Interviewer: How does a binder grip a surface where greasy side chains sit among charges and exposed backbone, polar groups that need new partners once water is displaced? That is the problem facing this 75-residue minibinder against a response regulator receiver protein from Roseiflexus.

The target is: MDDSTQSALILTVDVNKRNLALLTQVLHQAGYRTLSAATIAALDQALEEPISLALIDVSGFGADIWQRCQRFHERAIPLLVISARQSAALQQASIAYGARGVLVKPVIIRELLGLIRSLLQ

The starting binder is: MSYKDVVRELDGLWLLAELDPEKALELLIEVGENFLKVMKEEGINSEEDREKLKEFMEEFGRNYKRAVEVWKERQ

A model of the two together, with the target as the first chain:
């Protein structure tokens, strides 16, 4: 049943497993494949896969999440950051690690999907 | 129950608000009740505490508003 083109693989990172399950459903319905990570260790494992885009909710992670974000920048993988609040520190970190967007919760799903499509073109 | 636990629950509700706003509103009520319990127990004693309160209330308000918006669209 596969066509000749593989769908993009999106890494989702969130400490909240309900969000990971829900986002998986949303992204699968939009035609994407997914990997999910709820911990830094799972994220490190996922980094070994051919990821097309990373969507990272930084809420609930410590500073170590930004070191992992650097690896996406080094591999030219588009990075979208989701955060509970806007701050100067968040803006500075996002610039330093080359995030393609910073989204403050709550994120509208239609807008998120549009941005993902845009970044994957 | 800790402040960290309550904030973690709040941080996780944005996507549910988009997909099942009635359930999200139920959980927001629970999160709000738990936040009040934590604030009664710990008090608001420092500038750090007041900033935590402000941040919580702002995020709570945004999630509530969005859940209501989605709920209304489905009526």
């Amino acid at each position: 049943m596969d066509d000749s083109t593989q769908s993009a693989l999106i890494l989702t990172v969130d400490v909240n497993k309900r969000n990971l399950a829900l986002l998986t459903q949303v992204l699968h319905q939009a035609g994407y494949r997914t990997l999910s990570a709820a911990t830094i260790a799972a994220l490190d494992q996922a980094l070994e896969e051919p990821i097309s885009l990373a969507l990272i909710d930084v809420s609930g992670f410590g500073a170590d999440i930004w070191q992992r974000c650097q690896r996406f920048h080094e591999r030219a993988i588009p990075l979208l950051v989701i955060s509970a609040r806007q701050s100067a520190a968040l803006q500075q970190a996002s610039i330093a690690y080359g995030a393609r967007g910073v989204l403050v919760k709550p994120v509208i799903i239609r807008e998120l999907l549009g941005l993902i499509r845009s970044l994957l073109q | 129950m800790s402040y960290k636990d309550v904030v973690r629950e709040l941080d996780g509700l944005w996507l549910l608000a988009e997909l099942d706003p009635e359930k999200a509103l139920e959980l927001l009520i629970e999160v709000g009740e738990n936040f009040l319990k934590v604030m009664k127990e710990e008090g608001i004693n420092s500038e750090e505490d007041r900033e935590k309160l402000k941040e919580f209330m702002e995020e709570f308000g945004r999630n509530y508003k969005r859940a209501v918006e989605v709920w209304k669209e489905r009526q």

Designer: The binder's first helix lies against target Leu22, Leu23, Val26, Ile109 and the loop from Lys105 to Ile108. Its third helix reaches that loop and target Arg85. Every structure and outcome here is a computed estimate, not a measurement.

Interviewer: The first trial pairs E18R with R62N. Binder Glu18 touches target Ile108 and hydrogen-bonds to Ile109's backbone; binder Arg62 touches target Pro106 and bonds to the backbones of Ala84 and Lys105. Would these substitutions hurt binding?

Designer: Yes, they are predicted to hurt badly, and no reliable pose emerges. Lost backbone bonds may be why, but neither substitution can be singled out.

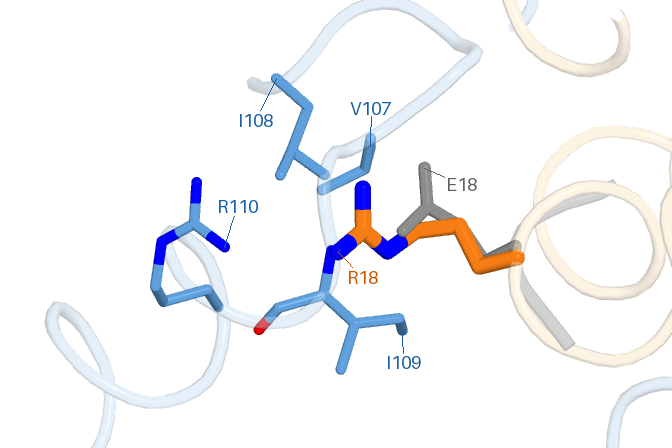
E18R overlaid on the earlier pose near target Val107 to Arg110, with the old side chain gray, the new orange and target residues blue. These views use one predicted model apiece and draw its polar contacts as dashes; the discussion ignores those that don't recur across predictions.

Interviewer: Binder Arg8, on the first helix, grazes target Asn16. With R8H and E18D, which shortens the acid beside target Ile109, how would the binder fare?

Designer: Likely better, so both substitutions enter the incumbent, our best design so far. Binder His8 rests against target Asn16 with a backbone hydrogen bond, and binder Asp18 keeps the bond to Ile109. Binder Asp11 trades its backbone bond with target Lys105 for a salt bridge, while target Ile109 gains binder Leu19 and loses Trp14. The helix may seat better, through either change.

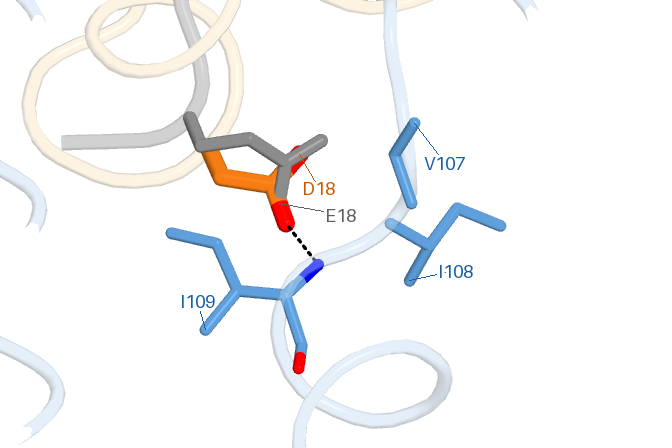
E18D beside target Val107, Ile108 and Ile109.

Interviewer: Is H8F, replacing that histidine against target Asn16, bad news?

Designer: Yes, predicted binding is worse. Phenylalanine touches target Val15 and Asn16, but the backbone hydrogen bond disappears. A smaller, polar ring probably suits this loop better.

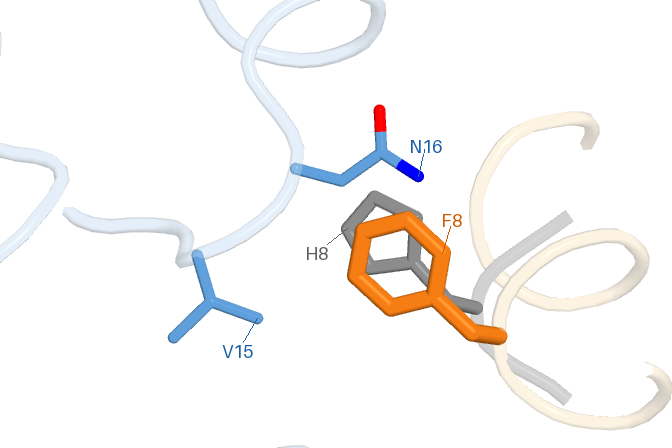
H8F beside target Val15 and Asn16.

Interviewer: Binder Asp11 pairs with target Lys105 and has a backbone bond to Asn19; binder Glu59 brushes target Ala84. What is the effect of D11K with E59W?

Designer: Negative, strongly so in the prediction, with no dependable placement. Lysine facing lysine plausibly repels, though the bulky tryptophan could also interfere.

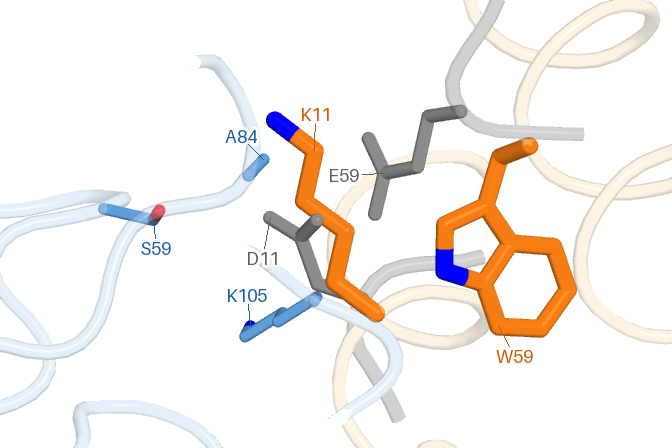
D11K and E59W near target Ser59, Ala84 and Lys105.

Interviewer: Would D11E with E51M hurt? One lengthens the acid facing target Lys105; the other replaces a third-helix residue with no consistent target contact.

Designer: Yes, the pair is predicted to hurt. Binder Glu11 keeps the bond to target Asn19 but loses the salt bridge, and binder Met51 finds no lasting partner. The acid's reach may matter alongside its charge.

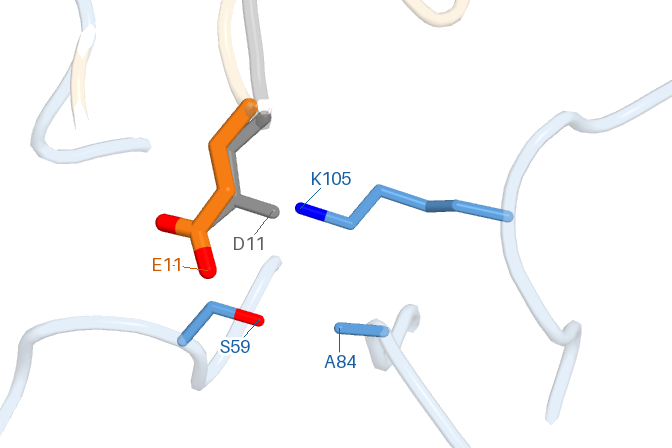
D11E near target Ser59, Ala84 and Lys105.

Interviewer: Binder Leu19 nestles against target Leu22, Val26 and Ile109. How would L19G fare against the incumbent?

Designer: Likely far worse, with the pose uncertain. Glycine removes the side chain covering that hydrophobic patch and may also loosen the helix.

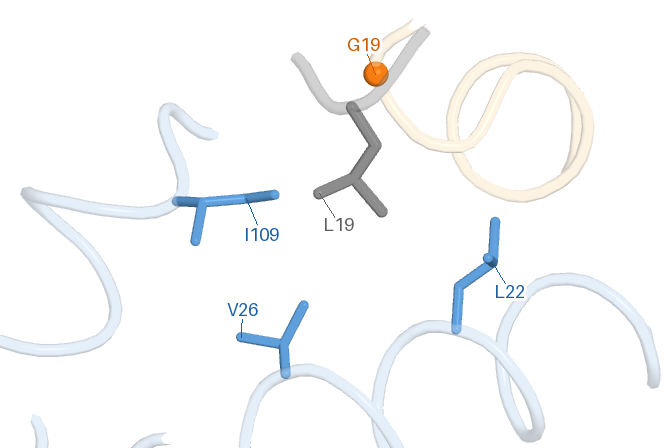
L19G overlaid on the earlier pose near target Leu22, Val26 and Ile109.

Interviewer: Binder Gly12 skims target Asn16, Arg18 and Asn19. Binder Trp14 lies against target Asn19, Ile82 and Lys105 through Val107. Is G12H with W14Q bad news?

Designer: Yes, very bad news for predicted binding, and no convincing complex forms. Crowding by histidine, loss of the broad aromatic surface, or both could explain it.

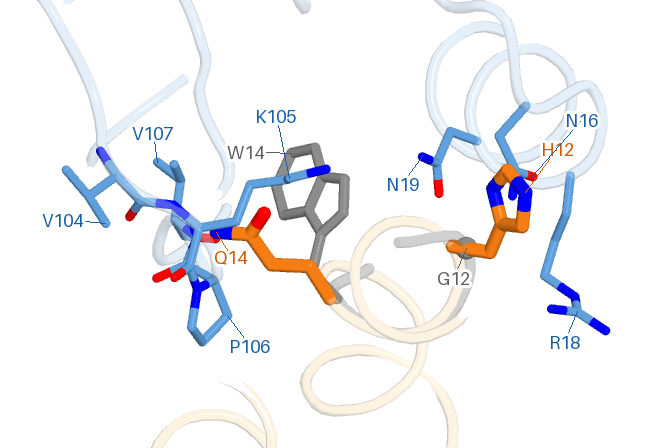
W14Q and G12H overlaid on the earlier pose near target Asn16, Asn19 and Val104 to Val107.

Interviewer: Binder Glu9 lightly touches target Arg18. What is the effect of E9R with G12A, which adds a methyl near target Asn19?

Designer: Sharply negative, as modelled, with no settled pose. The new arginine may repel target Arg18, and even a methyl may crowd the interface.

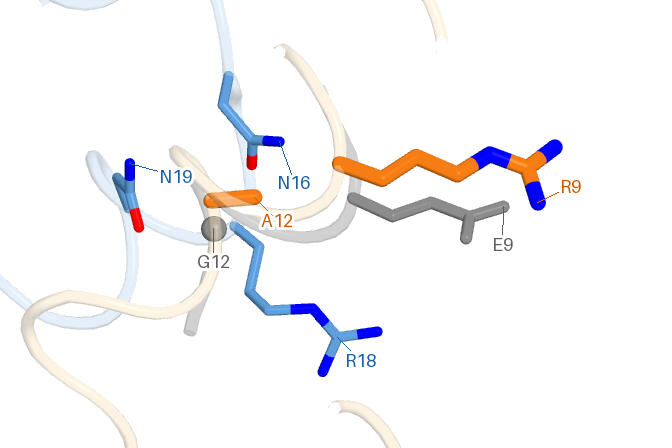
G12A and E9R near target Asn16, Arg18 and Asn19.

Interviewer: Binder Asn63, on the third helix, just reaches target Pro106, which binder Trp14 also contacts. Would W14A with N63F hurt?

Designer: Yes, they are predicted to hurt greatly, leaving the binder's position unclear. Alanine would vacate the space tryptophan fills, though this trial cannot separate the two changes.

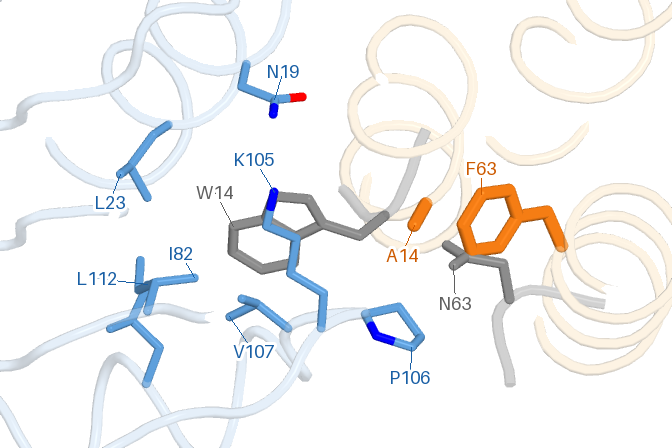
W14A and N63F near target Ile82, Lys105, Pro106 and Val107.

Interviewer: Binder Glu55 forms a salt bridge with target Arg85. Were the binder to carry E55Q, how would it fare?

Designer: Likely on par with the incumbent, which stays. Glutamine still leans on Arg85 without the bridge, suggesting that charge pair adds little. Binder Asp11 also gains a hydrogen bond to target Asn19 but nears the like-charged target Asp14.

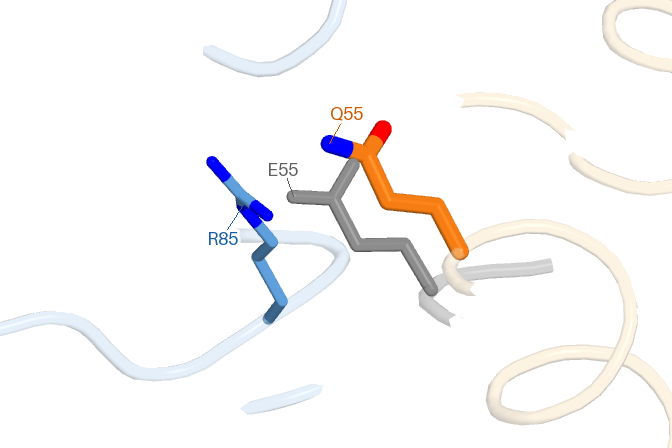
E55Q beside target Arg85.

Interviewer: Binder Leu15 sits among target Asn19, Leu22, Leu23 and Ile109, whose backbone binder Asp18 holds. Is L15F with D18N bad news?

Designer: Neither good nor bad in the prediction, so neither is kept. Binder Phe15 retains the hydrophobic contacts and swaps target Asn19 for Val26, while binder Leu19 loses target Ile109. Binder Asn18 bonds to target Val107's backbone instead. The gains and losses seem to balance.

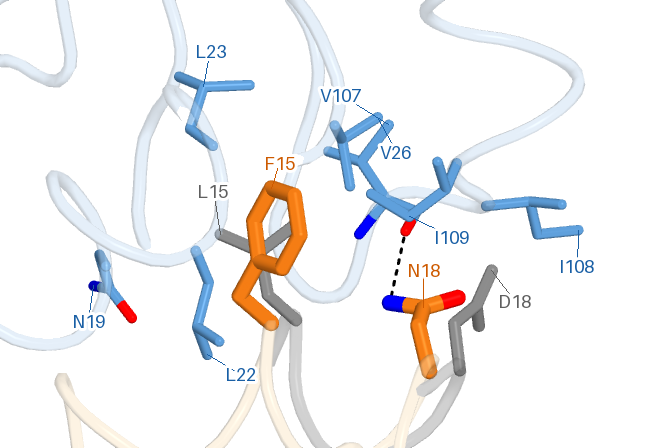
L15F and D18N near target Leu22, Leu23, Val26, Val107 and Ile109.

Interviewer: What does L15R do in that same cluster around target Leu22 and Leu23?

Designer: Harm, and the predicted loss is large, with no trustworthy pose. Burying a charge among leucines probably costs too much.

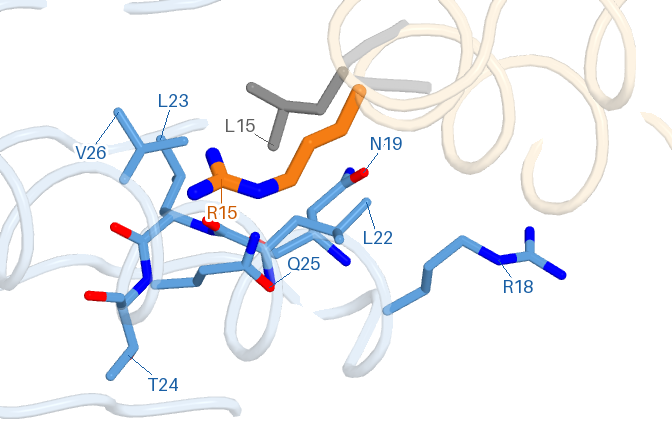
L15R overlaid on the earlier pose near target Asn19, Leu22, Leu23 and Val26.

Interviewer: Would L15D with D18T hurt, replacing that leucine and the acid bonded to target Ile109?

Designer: Yes, severe harm is predicted, and the docking is unresolved. As with arginine, a charge likely suits the greasy patch poorly; threonine may also miss the backbone bond.

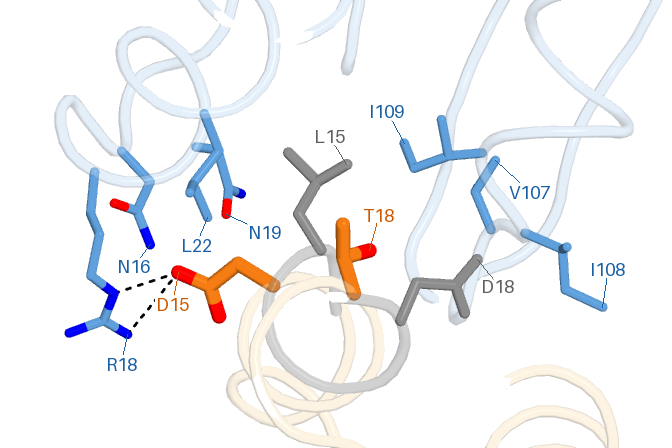
L15D and D18T near target Asn19, Leu22 and Val107 to Ile109.

Interviewer: Binder Trp14 and Arg62 both contact target Lys105 and Pro106. How would W14L with R62F fare?

Designer: Likely far worse than the incumbent, without a credible pose. Leucine offers less surface than tryptophan, and phenylalanine's side chain cannot donate arginine's hydrogen bonds. Either loss could be responsible.

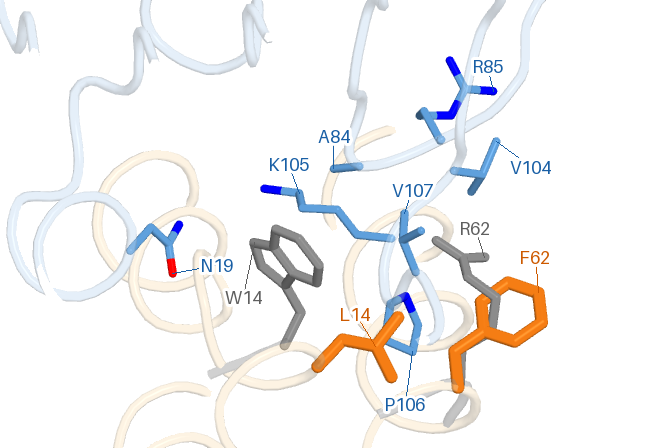
W14L and R62F overlaid on the earlier pose near target Ala84, Arg85, Lys105 and Pro106.

Interviewer: Binder Leu13 makes only glancing contact with target Arg18 and Asn19. Is L13N bad news?

Designer: Yes, predicted binding is much worse. Asparagine still brushes target Asn19, so the contacts don't explain it. Perhaps leucine supports the binder's own fold.

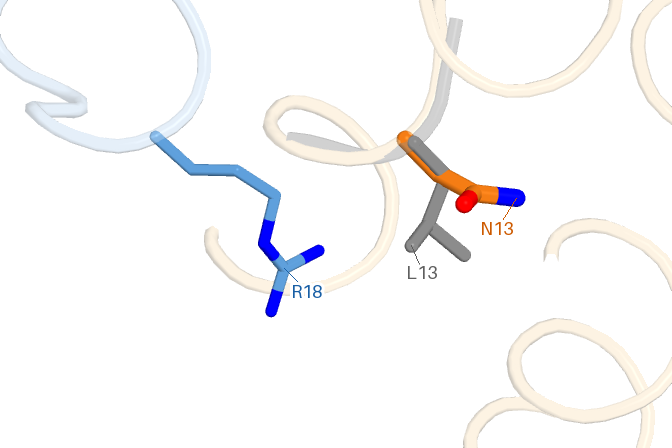
L13N beside target Arg18.

Interviewer: What is the effect of W14Y, changing the ring against target Asn19, Ile82 and Lys105 through Val107?

Designer: Neutral, by prediction, so tryptophan stays. Tyrosine keeps those contacts and adds a backbone-to-backbone hydrogen bond with target Val107, while binder Arg62 slips off target Pro106. Either aromatic ring appears able to cover this surface.

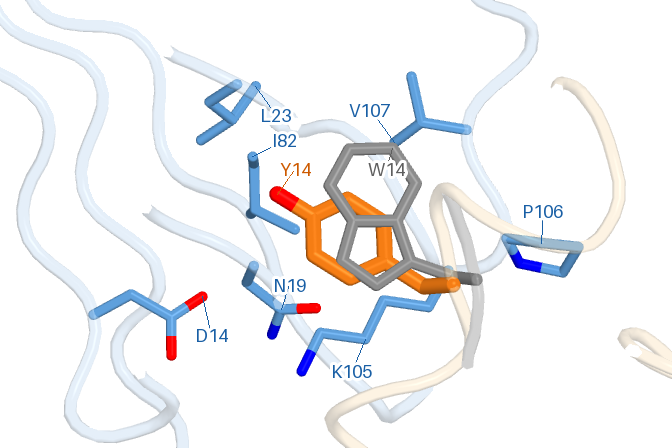
W14Y near target Asn19, Ile82 and Lys105 to Val107.

Interviewer: Would G12Q alone hurt, where the binder's glycine skims target Asn16, Arg18 and Asn19?

Designer: Yes, it is predicted to hurt a great deal. Glutamine presses on target Asn16, and binder His8 loses its packing and backbone bond there, gaining a different hydrogen bond. A side chain here probably obstructs close approach, which also fits the histidine and alanine trials.

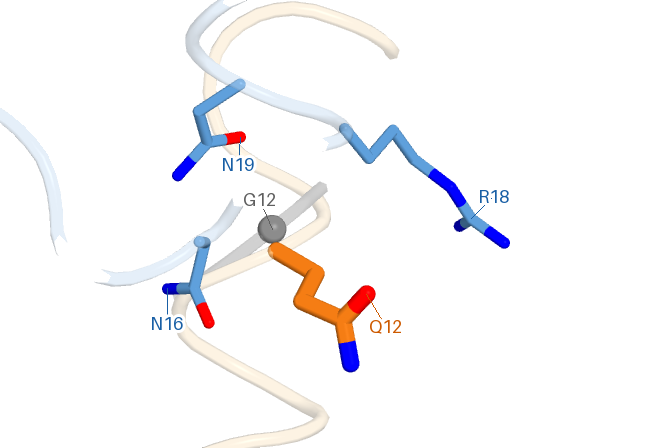
G12Q beside target Asn16, Arg18 and Asn19.

Interviewer: How would the binder fare with N63F alone, replacing the asparagine that just reaches target Pro106?

Designer: Likely better, and it becomes the incumbent. Phenylalanine settles against target Lys105 and Pro106, whose hydrocarbon portions plausibly suit an aromatic ring. That points to W14A as the problem in the earlier pairing.

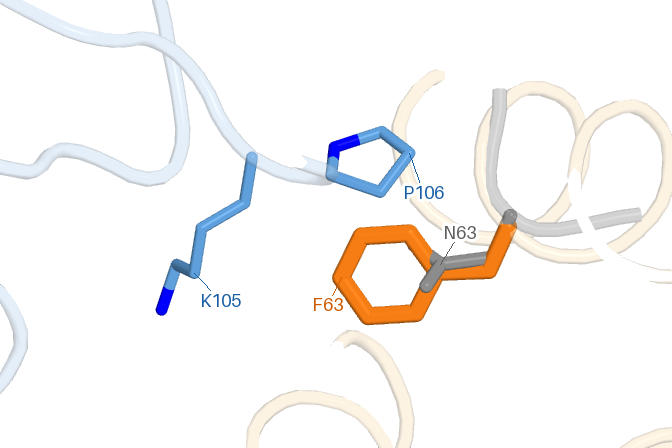
N63F beside target Lys105 and Pro106.

Interviewer: Which design is best overall?

Designer: The one carrying R8H, E18D and N63F. It is predicted to bind far better than the start, with a confidently modelled interface.

Its sequence is: MSYKDVVHELDGLWLLADLDPEKALELLIEVGENFLKVMKEEGINSEEDREKLKEFMEEFGRFYKRAVEVWKERQ

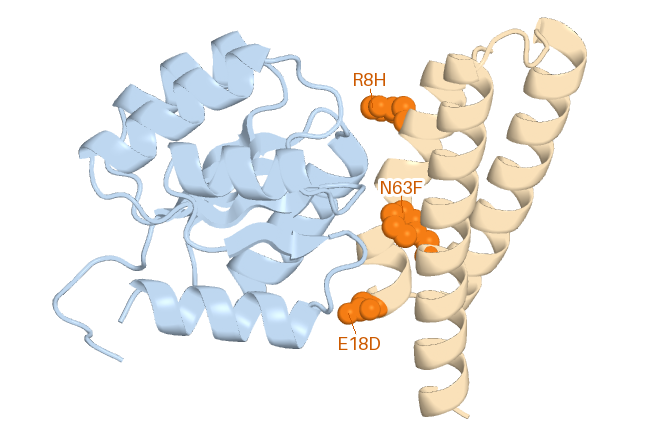
The final complex, with the target pale blue, the binder pale orange and side chains that differ from the start as orange spheres.

Interviewer: What does this target want from a binder?

Designer: The predictions favor a hydrophobic center on the binder's first helix: tryptophan or tyrosine at 14, leucine or possibly phenylalanine at 15, and leucine at 19. Around it they favor histidine at 8, aspartate at 11 for target Lys105, and a short hydrogen-bonding side chain such as aspartate at 18. On the third helix, they favor phenylalanine at 63 and probably arginine at 62 for the target's backbone, though that residue is never changed alone. The charge at 55 looks optional.

They disfavor any side chain at binder position 12, stripping Leu19 or replacing Leu13 with asparagine, and charge at 15. The paired trials also caution against a positive charge at 11 and a smaller, nonaromatic residue at 14.